Interviewer: A loop tryptophan stands out at this site on our target, a dienelactone hydrolase domain-containing protein. The target reads: MQEEEITIETNDGLLDCRLFINKNKNTPSIIFYMDAPAIREELRIMCRRLCKNGYNVVLPNLFYRVGTEGNYPFNQGSYKTQKKELKKMITTMNNTTNSMITKDTKFILDYIENNFPNNKNIGIVGYCMSGRFVVTCGAIYPEKISAIASFYGVDIFTNKSDSPHLLADKIKGELYLAFAEKDIWVPNKVLEKIKISFSNTYNKVTVETYKGTNHGFAFPSRHSYIEKAAEKHWENLILLFERNLKSLN

Our starting minibinder, 91 residues long, reads: MKQTALKFFAEFAQEYWEDTSEHPDDELDLDDFDDDQIMELVMKLAVNAEKNGGLSDEEIKEVIDFIKEKRPGKNDEDFLQDIKELLEERK

Modelled complex:
Amino acid sequence: MQEEEITIETNDGLLDCRLFINKNKNTPSIIFYMDAPAIREELRIMCRRLCKNGYNVVLPNLFYRVGTEGNYPFNQGSYKTQKKELKKMITTMNNTTNSMITKDTKFILDYIENNFPNNKNIGIVGYCMSGRFVVTCGAIYPEKISAIASFYGVDIFTNKSDSPHLLADKIKGELYLAFAEKDIWVPNKVLEKIKISFSNTYNKVTVETYKGTNHGFAFPSRHSYIEKAAEKHWENLILLFERNLKSLN
Amino acid sequence: MKQTALKFFAEFAQEYWEDTSEHPDDELDLDDFDDDQIMELVMKLAVNAEKNGGLSDEEIKEVIDFIKEKRPGKNDEDFLQDIKELLEERK
Repeated sequence: MQEEEITIETNDGLLDCRLFINKNKNTPSIIFYMDAPAIREELRIMCRRLCKNGYNVVLPNLFYRVGTEGNYPFNQGSYKTQKKELKKMITTMNNTTNSMITKDTKFILDYIENNFPNNKNIGIVGYCMSGRFVVTCGAIYPEKISAIASFYGVDIFTNKSDSPHLLADKIKGELYLAFAEKDIWVPNKVLEKIKISFSNTYNKVTVETYKGTNHGFAFPSRHSYIEKAAEKHWENLILLFERNLKSLN
Repeated sequence: MKQTALKFFAEFAQEYWEDTSEHPDDELDLDDFDDDQIMELVMKLAVNAEKNGGLSDEEIKEVIDFIKEKRPGKNDEDFLQDIKELLEERK
């Protein structure tokens, strides 16, 4: 496995990404959409795990317009204990729109097409903040994105005109939406509306609740981490990608 | 009816209570929520408020006073200051 830093030029600037490159020449690609605390070693460890399972992985800095690792508008080392830094993280997250990320994703998809021979079926995965991003991107690029996973994804159903649920019928890839059983960010009323919104689409959709879990259960640095649930999410994520990216299309 | 920060906070707390309580028909008891749950509710309020133009000092005071009233004996000044810092507009 090789890791390298690249820069992708977008309309809004220089998007820094980390690549995790598998030596197998038939390796399909995954884009990993970060949670709100942004680029850090915990995400790189997760990307290495995906790469070890037979994928190239692109980890884009979704906050590139305002900072890079160690230099964001919020302190990545202290936001858990300093609430003013947590507030700054919330502001950064709220200023990052679905439209901004779909535009960035076009350039990432172009990079994959130009640099990786196996590029017809791309997988995407997102956590928390990035739930709205991966669902939206799966709808906007249905010919390229064949597998979409969201774990405890926020804002998949909203009252806003850019709500991802409004694009449900445009997704052609397999959609896996996983949620925590107890989640302030995704009340059961919202979860039921998500189930309805995706119930009559042509693509395969799974909406699953992980019993005994709270928001953030997949991340070891979170107090809500549950090893058993995190390993289940890995199993389901790998199976999703195997059937959609490693199949002979 | 005016939507206020306190109304949103109470609504978020009620939704979570209904989803997680063994006895959801019982009256919401905010004293049953631990500090981590209260902080997560406050964080949800902060995210929602920022999308809607922020919160006034009066709205912040109303939320803090409600938390203090409904969780008697849990008046940790550092915790309440953390809530205030999260809800305030800062540059």

Designer: Every structure and binding outcome we discuss is a computational prediction, not an assay result.

Interviewer: The starting design is our reference until a mutant beats it. Binder V47, in helix 2, touches target I90, M93 and W185, and its backbone hydrogen-bonds to N94. True or false: with V47→I, the binder no longer binds as well.

Designer: True, predicted binding is far worse, with no reliable pose. There is probably no room for the extra carbon.

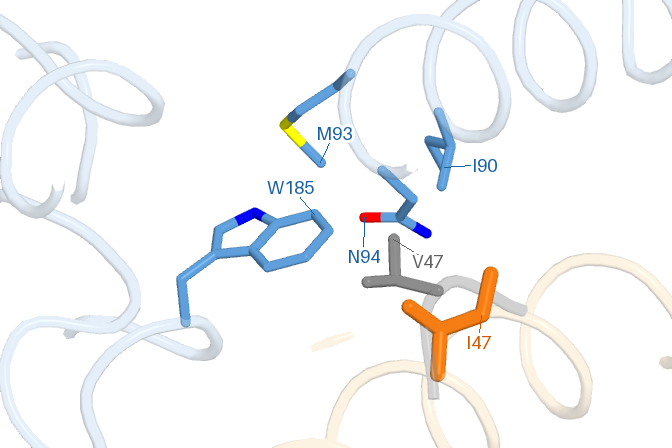
V47→I near target I90, M93, N94 and W185, with the old side chain gray, the new orange and target residues blue. The close-ups each come from a single predicted structure, whose polar contacts are dashed; the text counts only contacts that most of the models share.

Interviewer: Binder R90, in helix 4, has no lasting target contact. Would R90→F hurt binding?

Designer: No, it's predicted to help, and this becomes the reference. The ring rests against target K87 and I90, likely covering nonpolar surface while removing a positive charge near lysine. Elsewhere, helix 4 engages target K83 more, while helices 1 and 2 lose some packing.

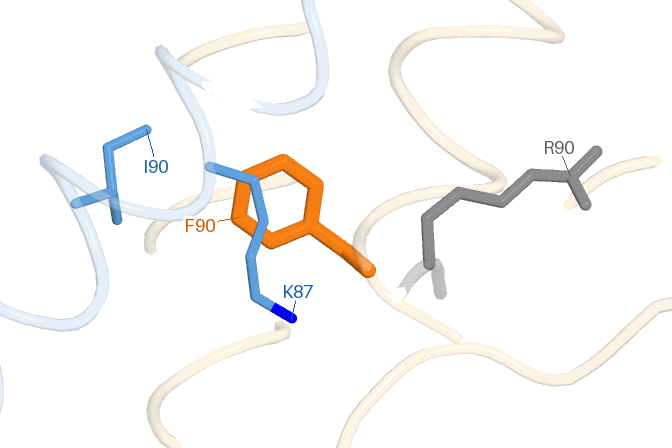
R90→F near target K87 and I90, with the old binder overlaid on the new pose.

Interviewer: Binder D82, in helix 4, forms a salt bridge with target K83. Would D82→Q bind any differently?

Designer: Essentially no differently, by prediction. Glutamine only grazes K83, so the bridge seems dispensable. The reference keeps D82.

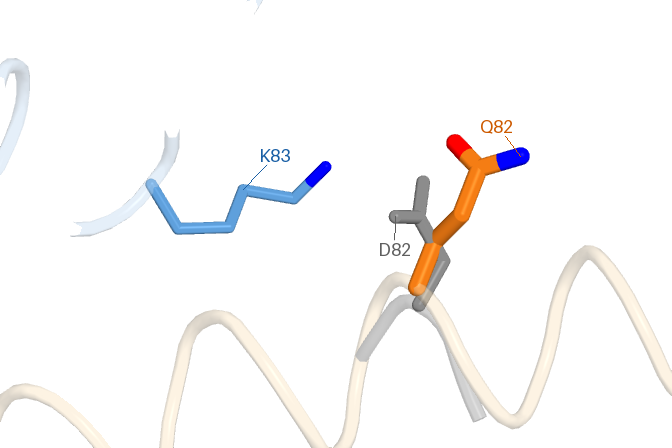
D82→Q beside target K83.

Interviewer: Binder D19, in helix 1, hydrogen-bonds to the side chain and backbone of target N188. Would D19→T improve our hit?

Designer: No, it's a predicted sideways move. Threonine touches target P187 and N188 and keeps the backbone bond, which may be enough.

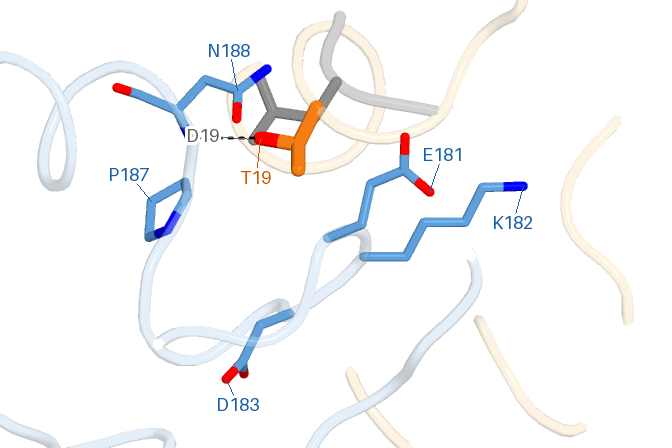
D19→T near target P187 and N188.

Interviewer: Binder E50, in helix 2, pairs with target K87, hydrogen-bonds to T91 and touches I90 and N94. True or false: E50→Y binds less well than the reference.

Designer: True, far less well in the prediction, and no dependable pose emerges. The bulky ring probably cannot fit there or replace the acid's polar contacts.

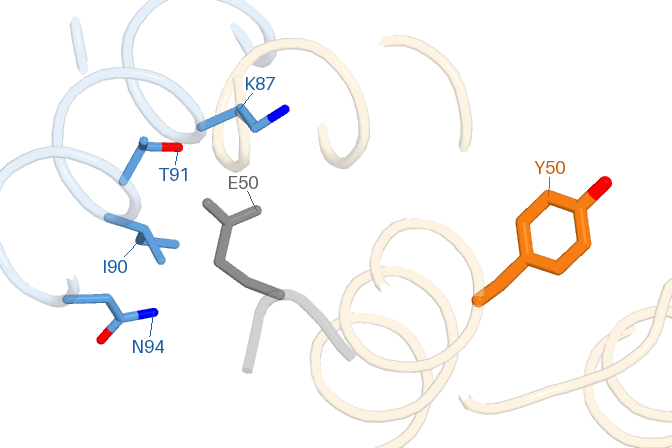
E50→Y overlaid on the earlier pose, near target K87, I90, T91 and N94.

Interviewer: Binder L86, in helix 4, leans on target K83. Would L86→W hurt how it sticks?

Designer: Yes, it's predicted to hurt. Tryptophan reaches both K83 and the target's own L86, and binder E85 gains a salt bridge with K83. Those added contacts don't explain the loss.

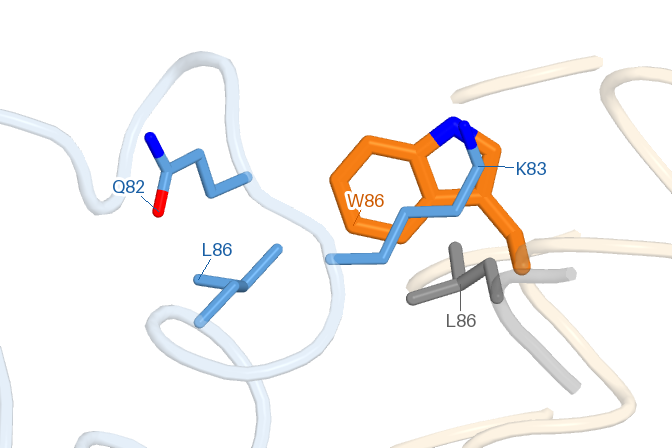
Binder L86→W near target Q82, K83 and L86.

Interviewer: Binder K44, in helix 2, lies against target I184 and W185 and hydrogen-bonds to the I184 backbone. Would K44→T bind any differently?

Designer: Yes, predicted binding is much weaker, with no trustworthy placement. Threonine is probably too short to supply either the packing or the bond.

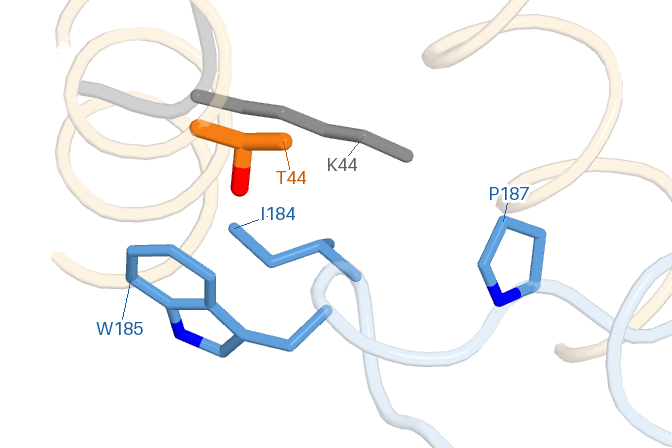
K44→T near target I184, W185 and P187.

Interviewer: Back to binder L86 and its contact with target K83. Would swapping in L86→D improve on the reference?

Designer: No, it's a large predicted setback, even though aspartate forms a salt bridge with K83. Losing leucine's nonpolar bulk and helix preference may cost more than the charge pair returns.

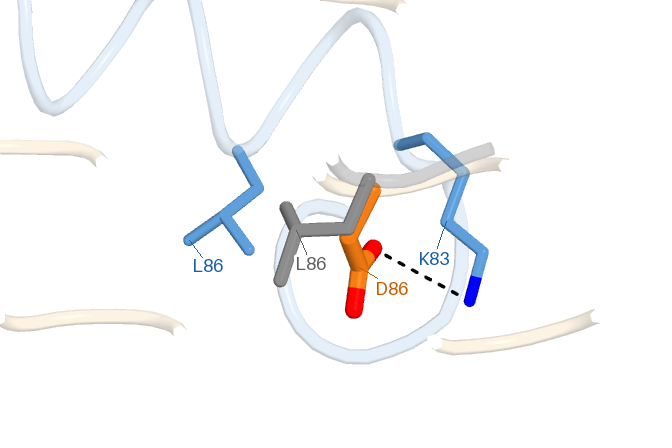
Binder L86→D near target K83 and L86.

Interviewer: Take binder D19 again, bonded to target N188. True or false: D19→S weakens binding.

Designer: False, it's expected to bind just as well. Serine, like threonine, keeps the bond to the N188 backbone, suggesting that the charge is optional. D19 stays in the reference.

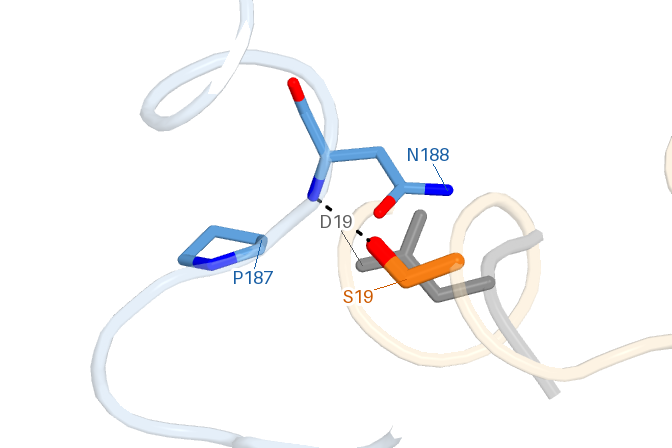
D19→S near target P187 and N188.

Interviewer: Binder M43, in helix 2, nestles against target L86 and W185. Would M43→K hurt?

Designer: Yes, it's predicted to hurt badly, leaving no convincing pose. Burying a charge against those nonpolar side chains is likely too costly.

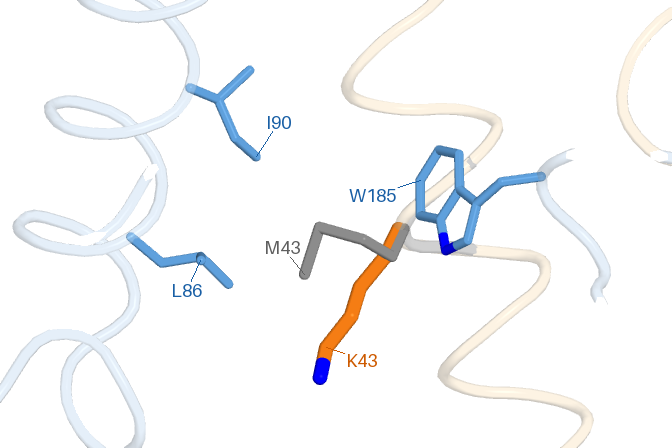
M43→K overlaid on the earlier pose, near target L86, I90 and W185.

Interviewer: Binder Q37, in helix 2, makes no consistent target contact. Would Q37→T bind any differently?

Designer: Yes, more strongly in the prediction, so it joins R90→F in the reference. Threonine just brushes target I184, and binder E40 regains packing against target W185. A shorter neighbor may let E40 settle, though the contacts offer only a thin explanation.

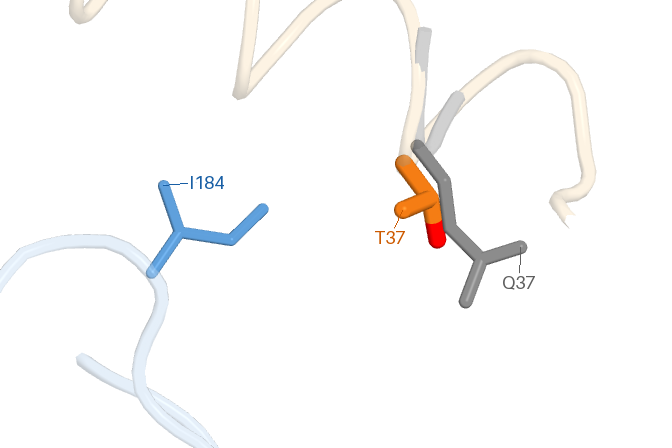
Q37→T beside target I184.

Interviewer: Binder E15, in helix 1, touches target P187 and pairs with K189. Binder E50 touches target I90 and N94 and hydrogen-bonds to T91. Would E15→D with E50→D improve our hit?

Designer: Yes, it's a predicted improvement, and both enter the reference. D15 keeps the same partners, D50 adds a hydrogen bond to target N94, and binder E11 gains a salt bridge with target K189. Shorter acids may fit more closely, but neither change can take the credit alone.

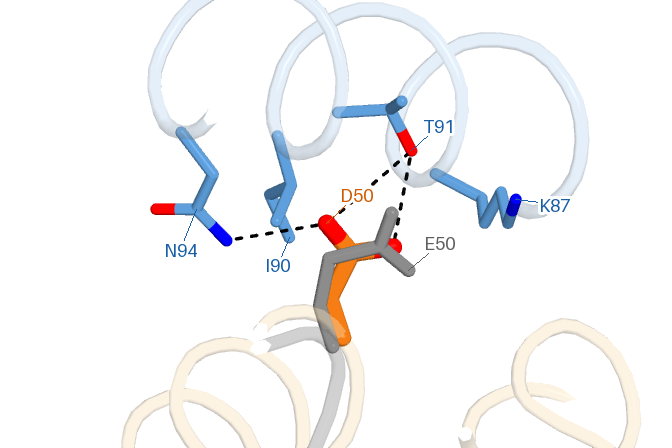
E50→D near target K87, I90, T91 and N94.

Interviewer: So binder E11, in helix 1, pairs with target K189, while binder F90 covers target K87 and I90. True or false: E11→D with F90→L binds less well.

Designer: False, modelled binding is about equal, and the reference stands. D11 loses the bridge, and L90 keeps only K87, while binder L86 now meets target L86. That new packing may offset the losses.

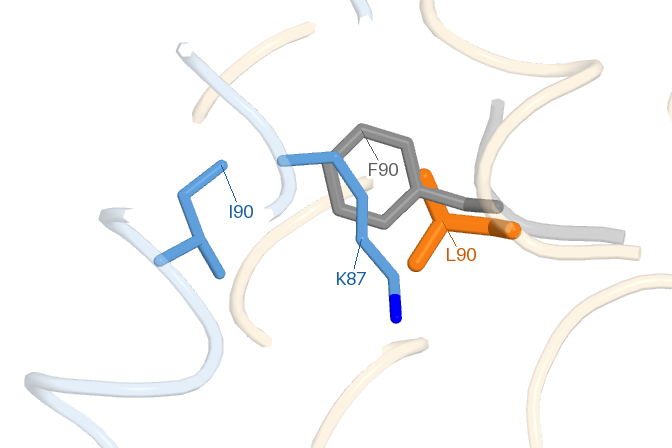
F90→L near target K87 and I90.

Interviewer: Binder K44 still lies along target I184 and W185, bonded to the I184 backbone. Would K44→E hurt?

Designer: Yes, severely, by prediction. Glutamate still touches W185 but loses I184, and binder E40 loses its hydrogen bond to W185. Binder E11 and Y16 lose contacts too. The likely cause is that glutamate cannot donate a hydrogen bond to a backbone carbonyl.

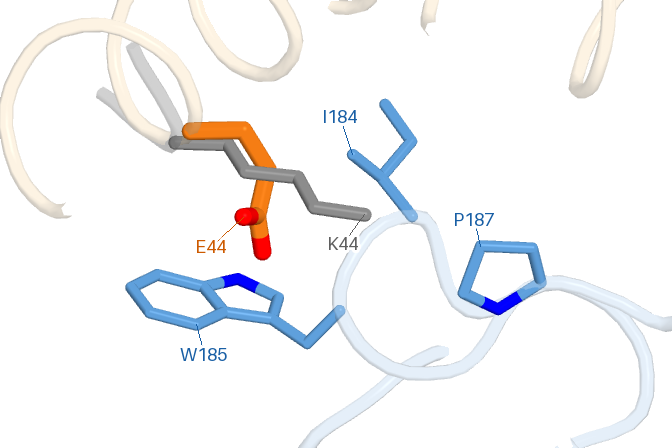
K44→E near target I184, W185 and P187.

Interviewer: Binder D32 and D76 sit in loops without stable target contacts. Would D32→S with D76→E bind any differently?

Designer: No real difference is predicted. Neither replacement engages the target, which is presumably why, and neither is kept.

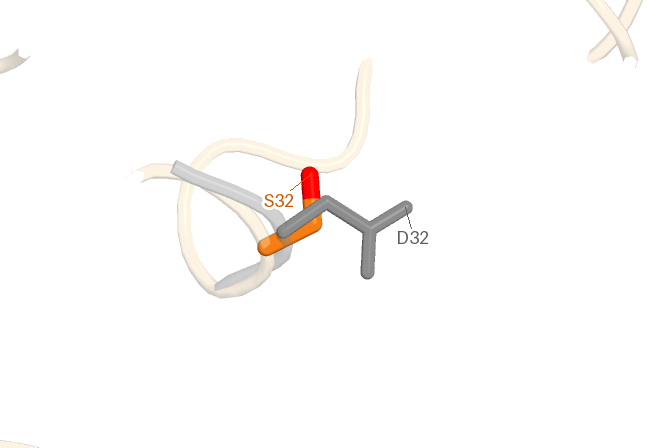
D32→S, with no target residue close enough to draw.

Interviewer: Binder D82 still pairs with target K83. Would D82→E improve on the reference?

Designer: No, it's a lateral move in the prediction and isn't kept. Glutamate preserves the bridge, probably because lysine is flexible enough to meet either acid. Binder E11 loses its bridge to target K189 at no apparent cost.

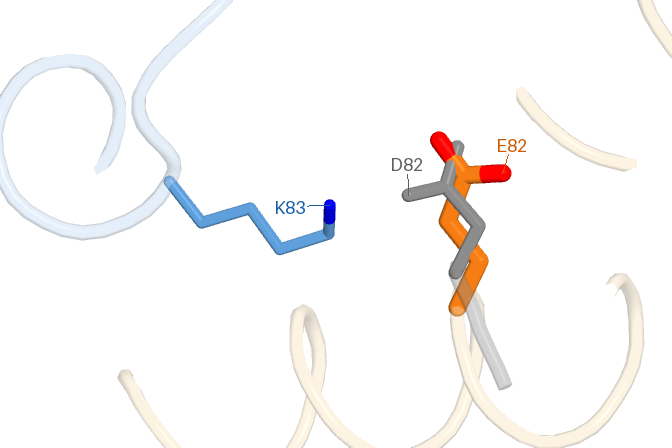
D82→E beside target K83.

Interviewer: Which design comes out best overall?

Designer: The one carrying E15→D, Q37→T, E50→D and R90→F. It's predicted to bind far better than the start, with a confidently modelled interface. It reads: MKQTALKFFAEFAQDYWEDTSEHPDDELDLDDFDDDTIMELVMKLAVNADKNGGLSDEEIKEVIDFIKEKRPGKNDEDFLQDIKELLEEFK

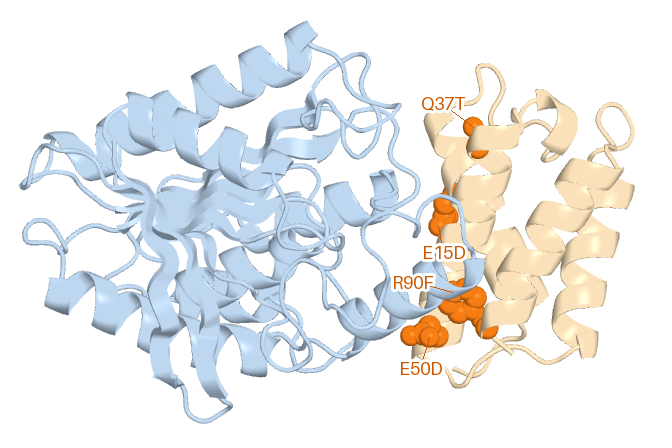
The final complex, with the target pale blue, the binder pale orange and side chains that differ from the start as orange spheres.

Interviewer: What does this target want from a binder?

Designer: The predictions favor a close fit of helix 2 around target W185 and its nonpolar neighbors. On the binder, that means a hydrophobic M43, a compact V47, and K44 reaching the target's I184 backbone, with threonine preferred to glutamine at 37. Binder E40 and K51 add polar contacts, though no mutant tests them.

Around that core, they favor short acids at binder 15 and 50, judged as a pair, leucine at 86, and a hydrophobic residue at 90. Binder 19 accepts small hydrogen-bonding side chains, and 82 takes either acid or glutamine.

They argue against extra bulk at binder 47, tyrosine at 50, lysine at 43, a short or acidic residue at 44, and tryptophan or aspartate at 86, where added contacts come with weaker predicted binding.